Side-chain replacements in a nanobody designed against a Tim44-like domain protein

The surface that the nanobody covered on its target, a Tim44-like domain protein from Acetobacteraceae, consisted mostly of beta strands, together with neighbouring loops and a short stretch of helix. It offered a mixture of aromatic, aliphatic, polar and acidic side chains. All structures and binding outcomes described here were computed, and none was measured.

Target sequence: MQVGQADFAAFERNLQAVNAAWSRGDAEALARLSTPEMLRYFTNDLQDLKARGWRNETRDVRLESGDLAEAWGENGQEFATVAMRFSLIDVTRDSSGAVVEGDPQARQTVTEIWTFTRQPGQDWLLSAIQQAA

Starting nanobody sequence: QVQLVESGGGLVQAGGSLRLSCAASGFTSSIIFMRWYRQAPGKEREWVAAIYVEYGFTYYADSVKGRFTISRDNAKNTVYLQMNSLKPEDTAVYYCNVRAVDEDAEFYTYWGQGTQVTVSA

Predicted complex (target, then binder):
Amino acid sequence: MQVGQADFAAFERNLQAVNAAWSRGDAEALARLSTPEMLRYFTNDLQDLKARGWRNETRDVRLESGDLAEAWGENGQEFATVAMRFSLIDVTRDSSGAVVEGDPQARQTVTEIWTFTRQPGQDWLLSAIQQAA
Amino acid sequence: QVQLVESGGGLVQAGGSLRLSCAASGFTSSIIFMRWYRQAPGKEREWVAAIYVEYGFTYYADSVKGRFTISRDNAKNTVYLQMNSLKPEDTAVYYCNVRAVDEDAEFYTYWGQGTQVTVSA
């Protein structure tokens, strides 16, 4: 299976859209971007934040590099695992607006392992996120 | 030292069942996927099933959906492939495969030596 420039563009668009949807708590948008299994993890985490009165704000997301680790599968299901190095502003606030985690004025750079999946002829969906370290 | 040891292959009649095991040891990096591949005589190696270790998500090739089940022992790095309703077309050497990542985001792939599954008509 081959992964080309159009696929990397799709991965970057997914990264941007997932972070935007996550930041505003938009489960409907997340549902269009991820597998049903991954969506459950997003919605559970959003519910946990809401129960604490917390919100995780992710903004100004910039993909610095995307390195394909592997593309595999067959006609029924295809996968691409990508080391996504990106920078962003990532801050968590409580119900009063006070910062409980992160820094609203400091850009940070992270590397995460994103796995995308699709059935042939369909768009890539986010199926898993894992920390490298 | 990383080792993958497959077991559970053998001869079975069509419609029968087998359970394959793969014991993984010696890993210092984080396992992402534990997978099964197979290679029939004269054919290219093909993916069969995968489990994403962190979440337990399972995935299957179309040719085995509904018949094969991949699972993992959470207390061990051991993956299983339960193969039911076996067909002669399932005859192949089955290989265990592990995809892992270290703290520097470097990826590693490991293969077992394979176990023969033969399904007679």
């Amino acid at each position: 299976m081959q992964v080309g420039q159009a696929d990397f563009a799709a991965f970057e668009r997914n990264l941007q859209a997932v972070n935007a949807a996550w930041s505003r708590g938009d489960a409907e948008a997340l549902a269009r971007l991820s597998t049903p299994e991954m969506l459950r993890y997003f919605t559970n985490d959003l519910q946990d934040l809401k129960a604490r009165g917390w919100r995780n704000e992710t903004r100004d997301v910039r993909l610095e590099s995307g390195d394909l680790a592997e593309a595999w599968g067959e006609n029924g299901q295809e996968f691409a695992t990508v080391a996504m190095r990106f920078s962003l502003i990532d801050v968590t606030r409580d119900s009063s607006g006070a910062v409980v985690e992160g820094d609203p004025q400091a850009r940070q750079t992270v590397t995460e392992i994103w796995t995308f999946t699709r059935q042939p002829g369909q768009d890539w969906l986010l199926s898993a996120i894992q920390q490298a370290a | 030292q990383v080792q993958l040891v497959e077991s559970g292959g053998g001869l079975v009649q069509a419609g029968g069942s087998l359970r394959l095991s793969c014991a993984a040891s010696g890993f210092t990096s984080s396992i992402i996927f534990m997978r099964w591949y197979r290679q029939a005589p004269g054919k290219e190696r093909e993916w069969v099933a995968a489990i994403y270790v962190e979440y337990g998500f399972t995935y299957y090739a179309d040719s085995v959906k509904g018949r094969f089940t991949i699972s993992r022992d959470n207390a061990k790095n051991t993956v299983y492939l339960q193969m039911n309703s076996l067909k002669p077309e399932d005859t192949a050497v089955y290989y265990c495969n592990v995809r892992a990542v270290d703290e520097d985001a470097e990826f590693y792939t490991y293969w077992g030596q394979g176990t023969q599954v033969t399904v007679s008509a």

Residues were numbered sequentially along each chain, without an antibody numbering scheme. Each step was made on, and compared with, the parent sequence, meaning the best design up to that point.

Step 1 changed the binder's I to P at position 31 in CDR1, and Y to I at position 52 and Y to F at position 55 in CDR2. I31 had grazed target Q130, while Y52 had rested on target A128 and hydrogen-bonded to Q130. Y55 had lain against target M38, Y41 and A128 and hydrogen-bonded to the I129 backbone. Against the parent sequence, the variant lost heavily on predicted affinity. F55 kept the packing but, lacking a hydroxyl, lost the bond, and I52 made only faint contact. These losses probably outweighed new hydrogen bonds from the P31 backbone to target Q130 and from binder Y59 to target S127.

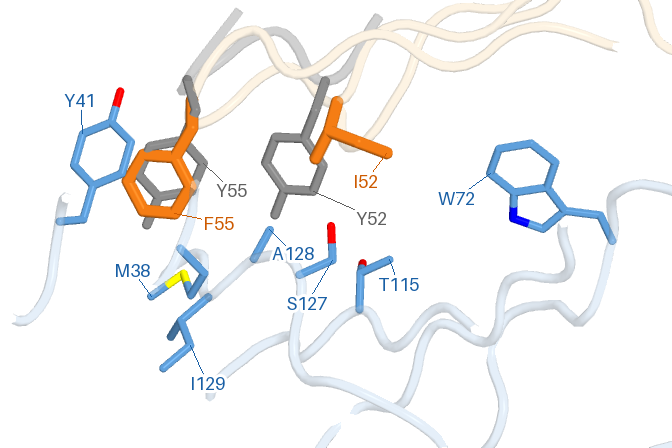
Y to F at position 55 and Y to I at position 52 near target M38, Y41, A128 and I129, with old side chains gray, new ones orange and target residues blue. These views use one predicted model apiece and draw its polar contacts as dashes; the text counts only contacts that most of the models share.

Step 2 changed Y to G at position 55 and F to L at position 107 in CDR3. Y55 had linked the target's helix and strand, and F107 had covered target A69, A83 and I113. The pair severely impaired predicted binding. No reliable pose emerged, plausibly because two aromatic rings had been removed at once.

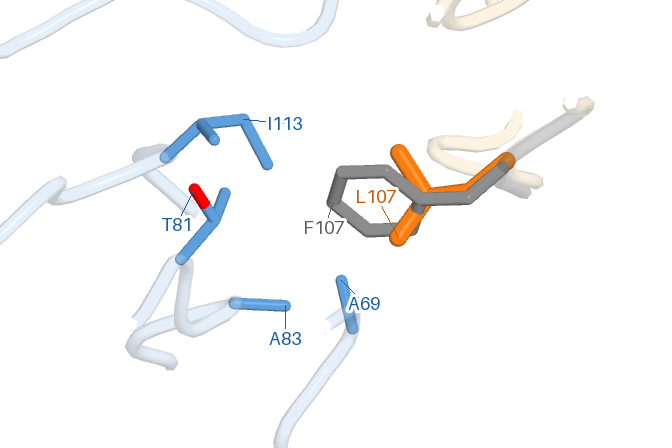
F to L at position 107 near target A69, A83 and I113, with the variant overlaid on the parent's pose.

Step 3 changed A to S at position 50, Y to N at position 55 and Y to H at position 59. A50 had touched target W72, Y55 the patch around target M38, and Y59 target F79. With these replacements, modelled binding appeared diminished. The pose shifted, S50 and H59 hydrogen-bonded to target E70, and N55 only brushed target S127 and A128. Binder R35 and W47 came off target W72, so the new polar contacts may not have repaid the lost packing.

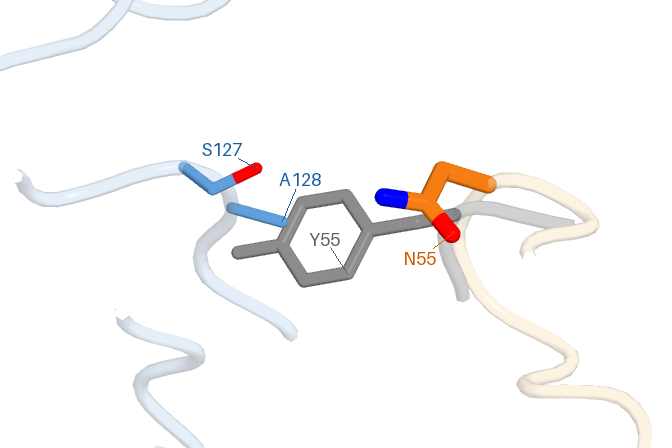
Y to N at position 55 near target S127 and A128, with the parent overlaid on the variant's pose.

Step 4 changed I to L at position 31, which had skimmed target Q130, and Y to I at position 55, which had bonded to the target I129 backbone. The replacements were expected to lower affinity greatly. The binder could not be placed with confidence, suggesting that hydrophobicity alone might not substitute for tyrosine's ring and hydroxyl.

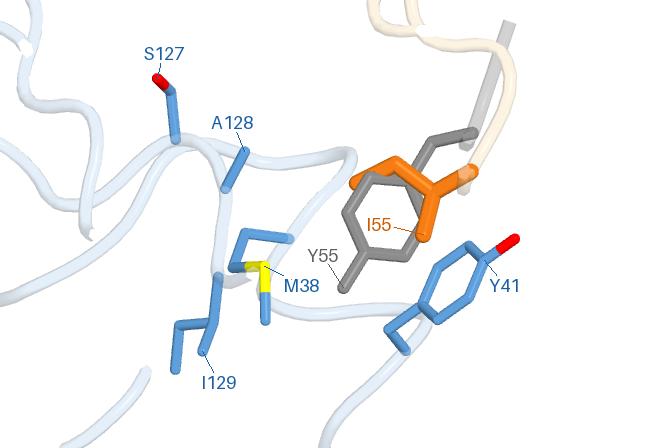
Y to I at position 55 near target M38, Y41, A128 and I129.

Step 5 changed F to L at position 33, R to Q at position 35 and D to E at position 102. F33 had contacted target W72 and T115, R35 had leaned on target W72 and formed a salt bridge with E70, and D102 had scarcely reached target A132. The variant fell far below the parent sequence in predicted affinity and had no dependable pose. Neutral glutamine could not have kept the salt bridge, which was one likely cost.

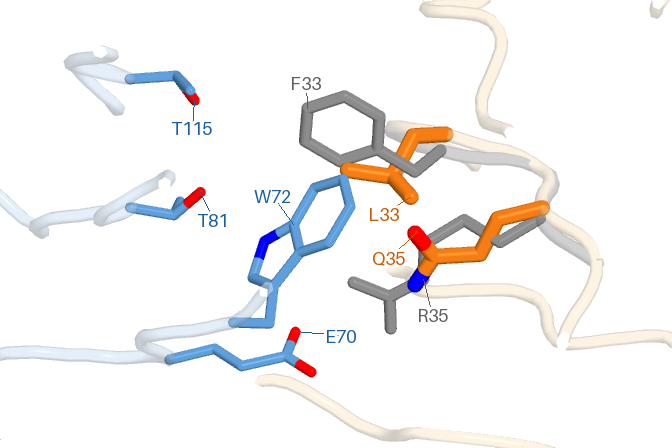
F to L at position 33 and R to Q at position 35 near target E70, W72 and T115, with the variant overlaid on the parent's pose.

Step 6 changed R to W at position 35, F to L at position 57 and V to N at position 101. R35 had paired with target E70, F57 had covered target E37, M38 and Y41 on the helix, and V101 had lightly touched target I113. The combination badly impaired computed binding. The nanobody took a different pose, with W35 against target E28, A31 and R32, and neither L57 nor N101 in steady contact. A bulky, uncharged ring at position 35 probably suited the original site poorly.

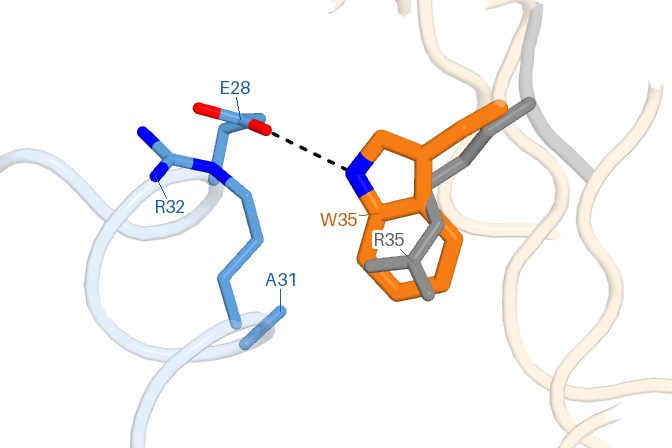
R to W at position 35 near target E28, A31 and R32, with the parent overlaid on the variant's pose.

Step 7 changed F to R at position 33 and Y to F at position 52. F33 had sat against target W72 and T115, and Y52 against target A128 and Q130. In their presence, the two replacements appeared to diminish modelled binding sharply. The pose was too uncertain to explain this, although burying a charge at position 33 could have been costly.

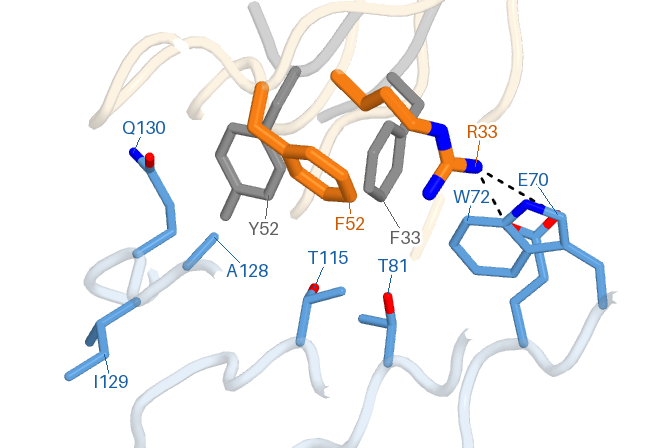
Y to F at position 52 and F to R at position 33 near target W72, T115, A128 and Q130.

Step 8 changed E to D at position 54 and R to L at position 99. E54 had just reached target Q130, while R99 had formed a salt bridge with target E70 and a hydrogen bond to the A69 backbone. The replacements were expected to raise affinity greatly, and both entered the parent sequence. The shorter D54 settled against target Q130, and L99 against target T81. Since binder R35 already paired with target E70, a nonpolar contact may have been worth more than a second arginine there, though the two replacements were not tested separately.

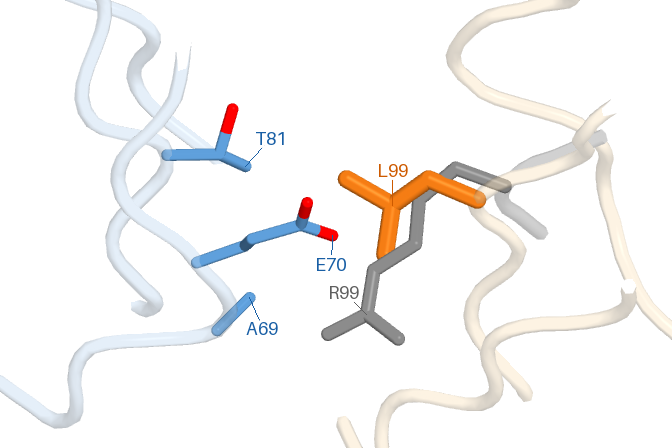
R to L at position 99 near target A69, E70 and T81.

Step 9 changed Y to I at position 52, E to G at position 106 and T to N at position 109. Y52 had rested on target A128, E106 had lacked a steady partner, and T109 had grazed target E70. The variant beat the parent sequence on predicted affinity and took its place. I52 kept the A128 contact, and the N109 amide hydrogen-bonded to E70. Binder D54 and the binder I32 backbone gained bonds to target Q130, while binder F33 took over target T81 from L99. The added hydrogen bonds probably helped, and I52, also present in step 1, was evidently acceptable in this setting.

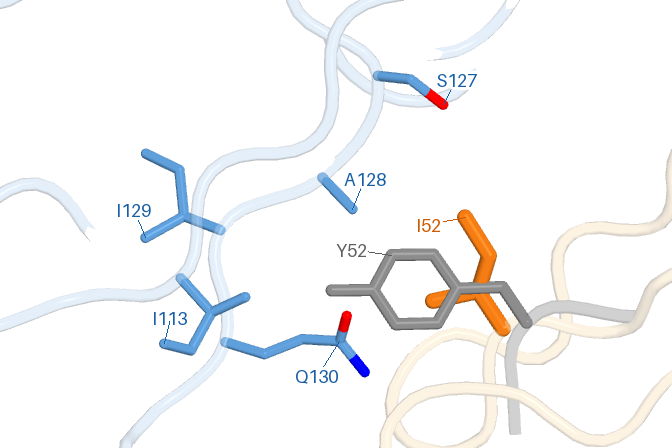
Y to I at position 52 near target A128, I129 and Q130.

Step 10 changed I to T at position 52 and Y to F at position 55. Both old residues had touched target A128, and Y55 had also engaged target M38, Y41 and I129. The pair strongly impaired predicted binding and left no trustworthy pose. Loss of the tyrosine hydroxyl, or of nonpolar surface at position 52, may have been responsible.

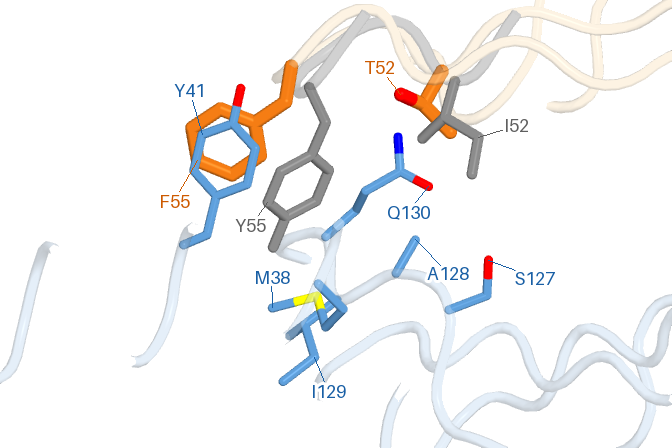
Y to F at position 55 and I to T at position 52 near target M38, Y41, A128 and I129.

Step 11 changed Y to H at position 55 and N to H at position 109, whose hydrogen-bond partners had been the target I129 backbone and target E70, respectively. With the two histidines, modelled binding appeared much weaker. Both bonds survived, but H55 no longer reached target M38, and binder D54 lost its bond to target Q130. This suggested that position 55 needed tyrosine's larger ring as well as a hydrogen bond.

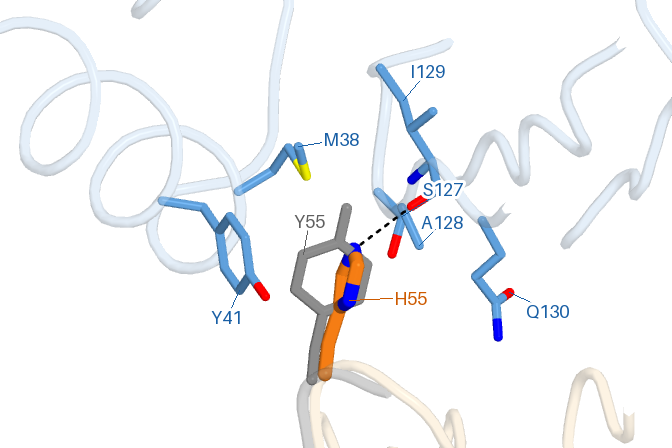
Y to H at position 55 near target M38, Y41, A128 and I129.

Step 12 changed I to S at position 32, F to T at position 33 and L to S at position 99. I32 had contacted target I113 and Q130, F33 had covered target W72, T81 and T115, and L99 had brushed target E70 and T81. The replacements were expected to lower affinity steeply. No convincing pose was found, perhaps because three small polar side chains left too little nonpolar surface to face the strands.

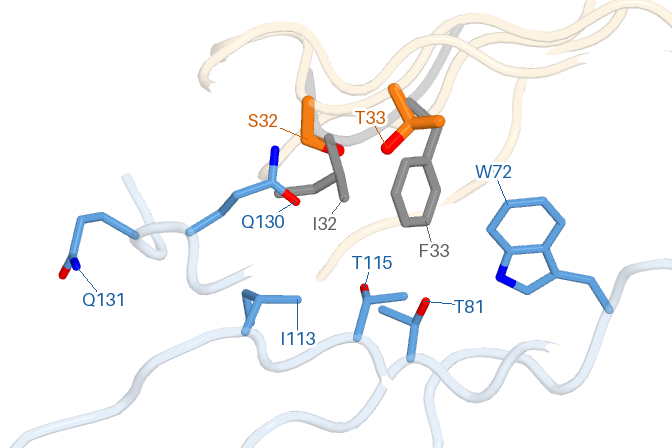
F to T at position 33 and I to S at position 32 near target W72, T81, I113 and Q130, with the variant overlaid on the parent's pose.

Step 13 changed S to K at position 30 and F to V at position 33. S30 had made slight contact with target Q131 and A133, and F33 had spanned target W72, T81 and T115. The variant won on predicted affinity and became the parent sequence. The longer K30 hydrogen-bonded to the target Q131 backbone and lay along A133, while V33 retained the W72 contact. Binder I52 moved from target A128 to W72, binder L99 regained target T81, and binder D54 now bonded to target Q130 through a backbone contact. Lysine's reach, repacking around the compact valine, or both could have produced the gain.

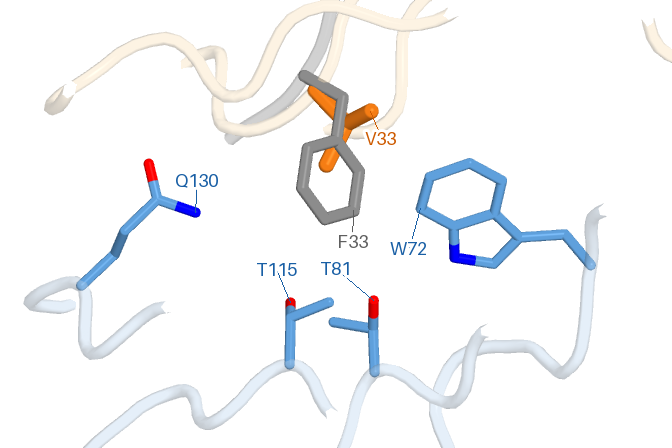
F to V at position 33 near target W72, T81 and T115.

Step 14 changed R to L at position 35, Y to K at position 59 and E to L at position 103. R35 had engaged target E70 and W72, Y59 had hydrogen-bonded to target E37 and S127 while resting on F79, and E103 had skimmed target A132 and A133. The set greatly impaired computed binding. L35 kept only W72, K59 formed a salt bridge with E37 and stayed on F79, and L103 lay against A132 and A133. Binder Y37 gained a hydrogen bond to target E70, but binder E46 came close to the like-charged target E74. That repulsion and the lost R35 salt bridge probably outweighed the gains.

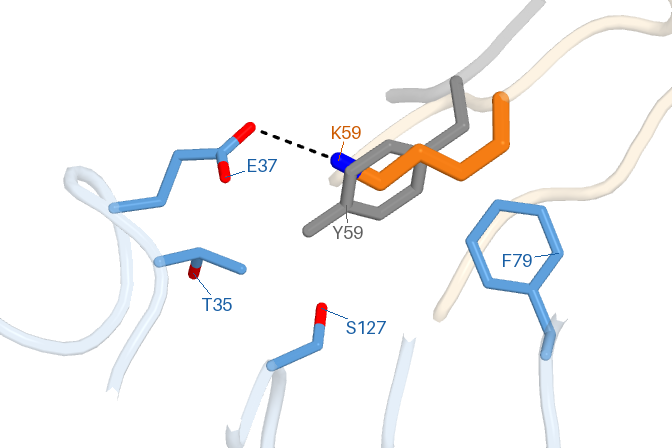
Y to K at position 59 near target E37, F79 and S127.

Step 15 changed I to R at position 32, Y to L at position 55 and N to Q at position 109. The old residues had hydrogen-bonded to target Q130, I129 and E70, respectively. With these replacements, predicted binding appeared greatly reduced. The binder's placement was uncertain, but the missing ring and hydroxyl at position 55 were again a plausible cause.

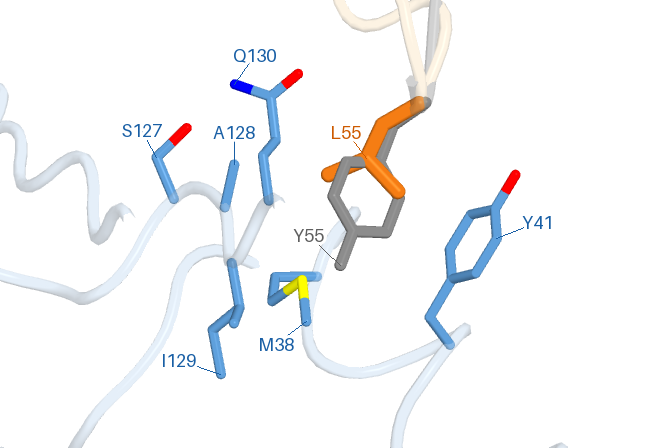
Y to L at position 55 near target M38, Y41 and I129, with the variant overlaid on the parent's pose.

Step 16 changed K to S at position 30 and Y to F at position 55. K30 had held target Q131 and A133, and Y55 had occupied its site among target M38, Y41, A128 and I129. The pair was expected to lower affinity by a wide margin. S30 made no lasting contact, F55 moved to target T43, N44 and Q47, and binder I52 and D54 left target W72 and Q130, respectively. The two lost bonds to the target backbone had probably helped keep the loops in place.

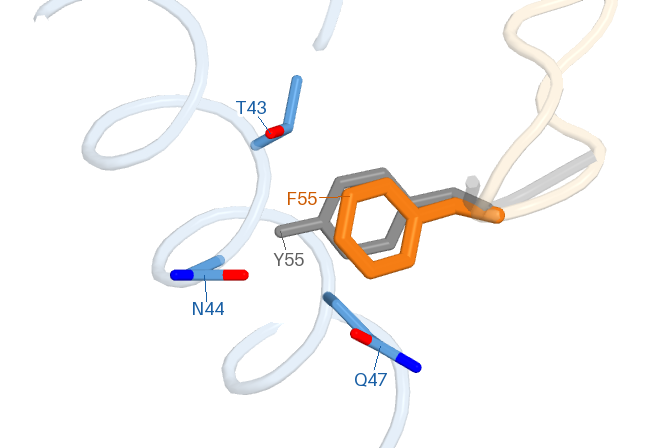
Y to F at position 55 near target T43, N44 and Q47, with the parent overlaid on the variant's pose.

Step 17 changed Y to W at position 55 and Y to I at position 59. Y55 had bridged the target helix and I129, and Y59 had engaged target E37, F79 and S127. Against the parent sequence, the variant lost heavily on predicted affinity, and no pose could be assigned reliably. Tryptophan may have been too bulky, and an isoleucine side chain could not have made the hydrogen bonds of Y59.

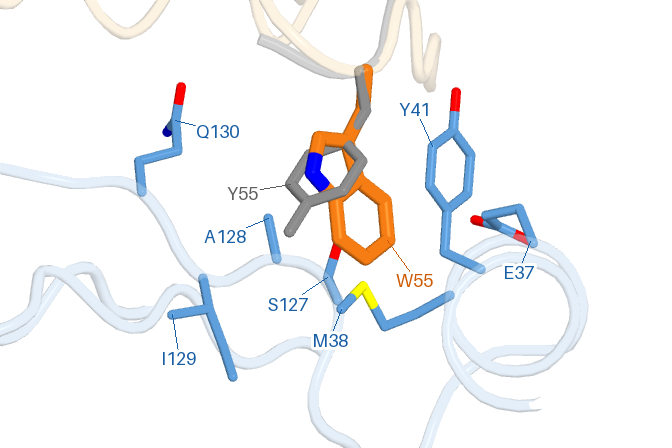
Y to W at position 55 near target E37, M38, Y41 and I129, with the variant overlaid on the parent's pose.

The best design overall came from step 13. It carried K30, V33, I52, D54, L99, G106 and N109, accumulated in steps 8, 9 and 13. Its interface was modelled with confidence, and it was predicted to bind far better than the starting nanobody.

Final sequence: QVQLVESGGGLVQAGGSLRLSCAASGFTSKIIVMRWYRQAPGKEREWVAAIIVDYGFTYYADSVKGRFTISRDNAKNTVYLQMNSLKPEDTAVYYCNVLAVDEDAGFYNYWGQGTQVTVSA

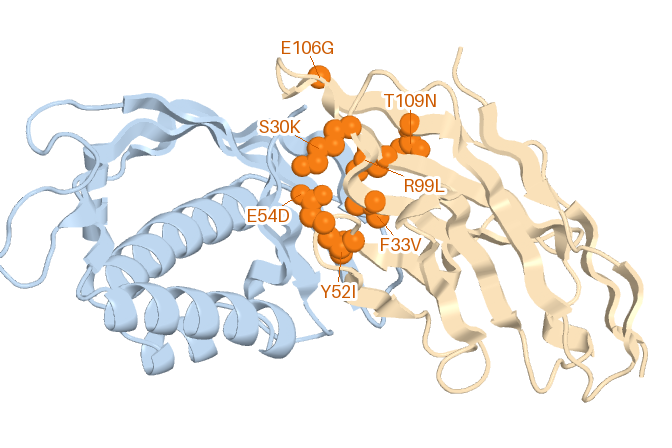
The whole final complex, with the target pale blue, the binder pale orange and side chains that differ from the start as orange spheres.

Taken together, the predictions favored tyrosine at binder position 55, with its ring against target M38, Y41 and A128 and its hydroxyl at the I129 backbone. Every variant with F, G, N, I, H, L or W there fared worse. They also favored arginine at position 35, paired with target E70, and tyrosine at position 59, among target E37, F79 and S127. Because replacements always came in groups, these preferences were inferred from recurring patterns.

Around these residues, the favored binder surrounded target W72 with nonpolar V33, W47, A50 and I52, and kept aromatic F57 on the helix and F107 on the strands. It placed leucine at position 99 against target T81, and made hydrogen bonds from K30, I32 and D54 to target Q130 and Q131, and from N109 to target E70. Positions 33 and 52 accepted valine and isoleucine, respectively, in place of their rings, although a variant with leucine at position 33 fared poorly. The predictions argued against replacing Y55 or R35, putting polar or charged side chains at positions 32 and 33, and bringing acidic binder residues toward target E74 at the expense of established packing.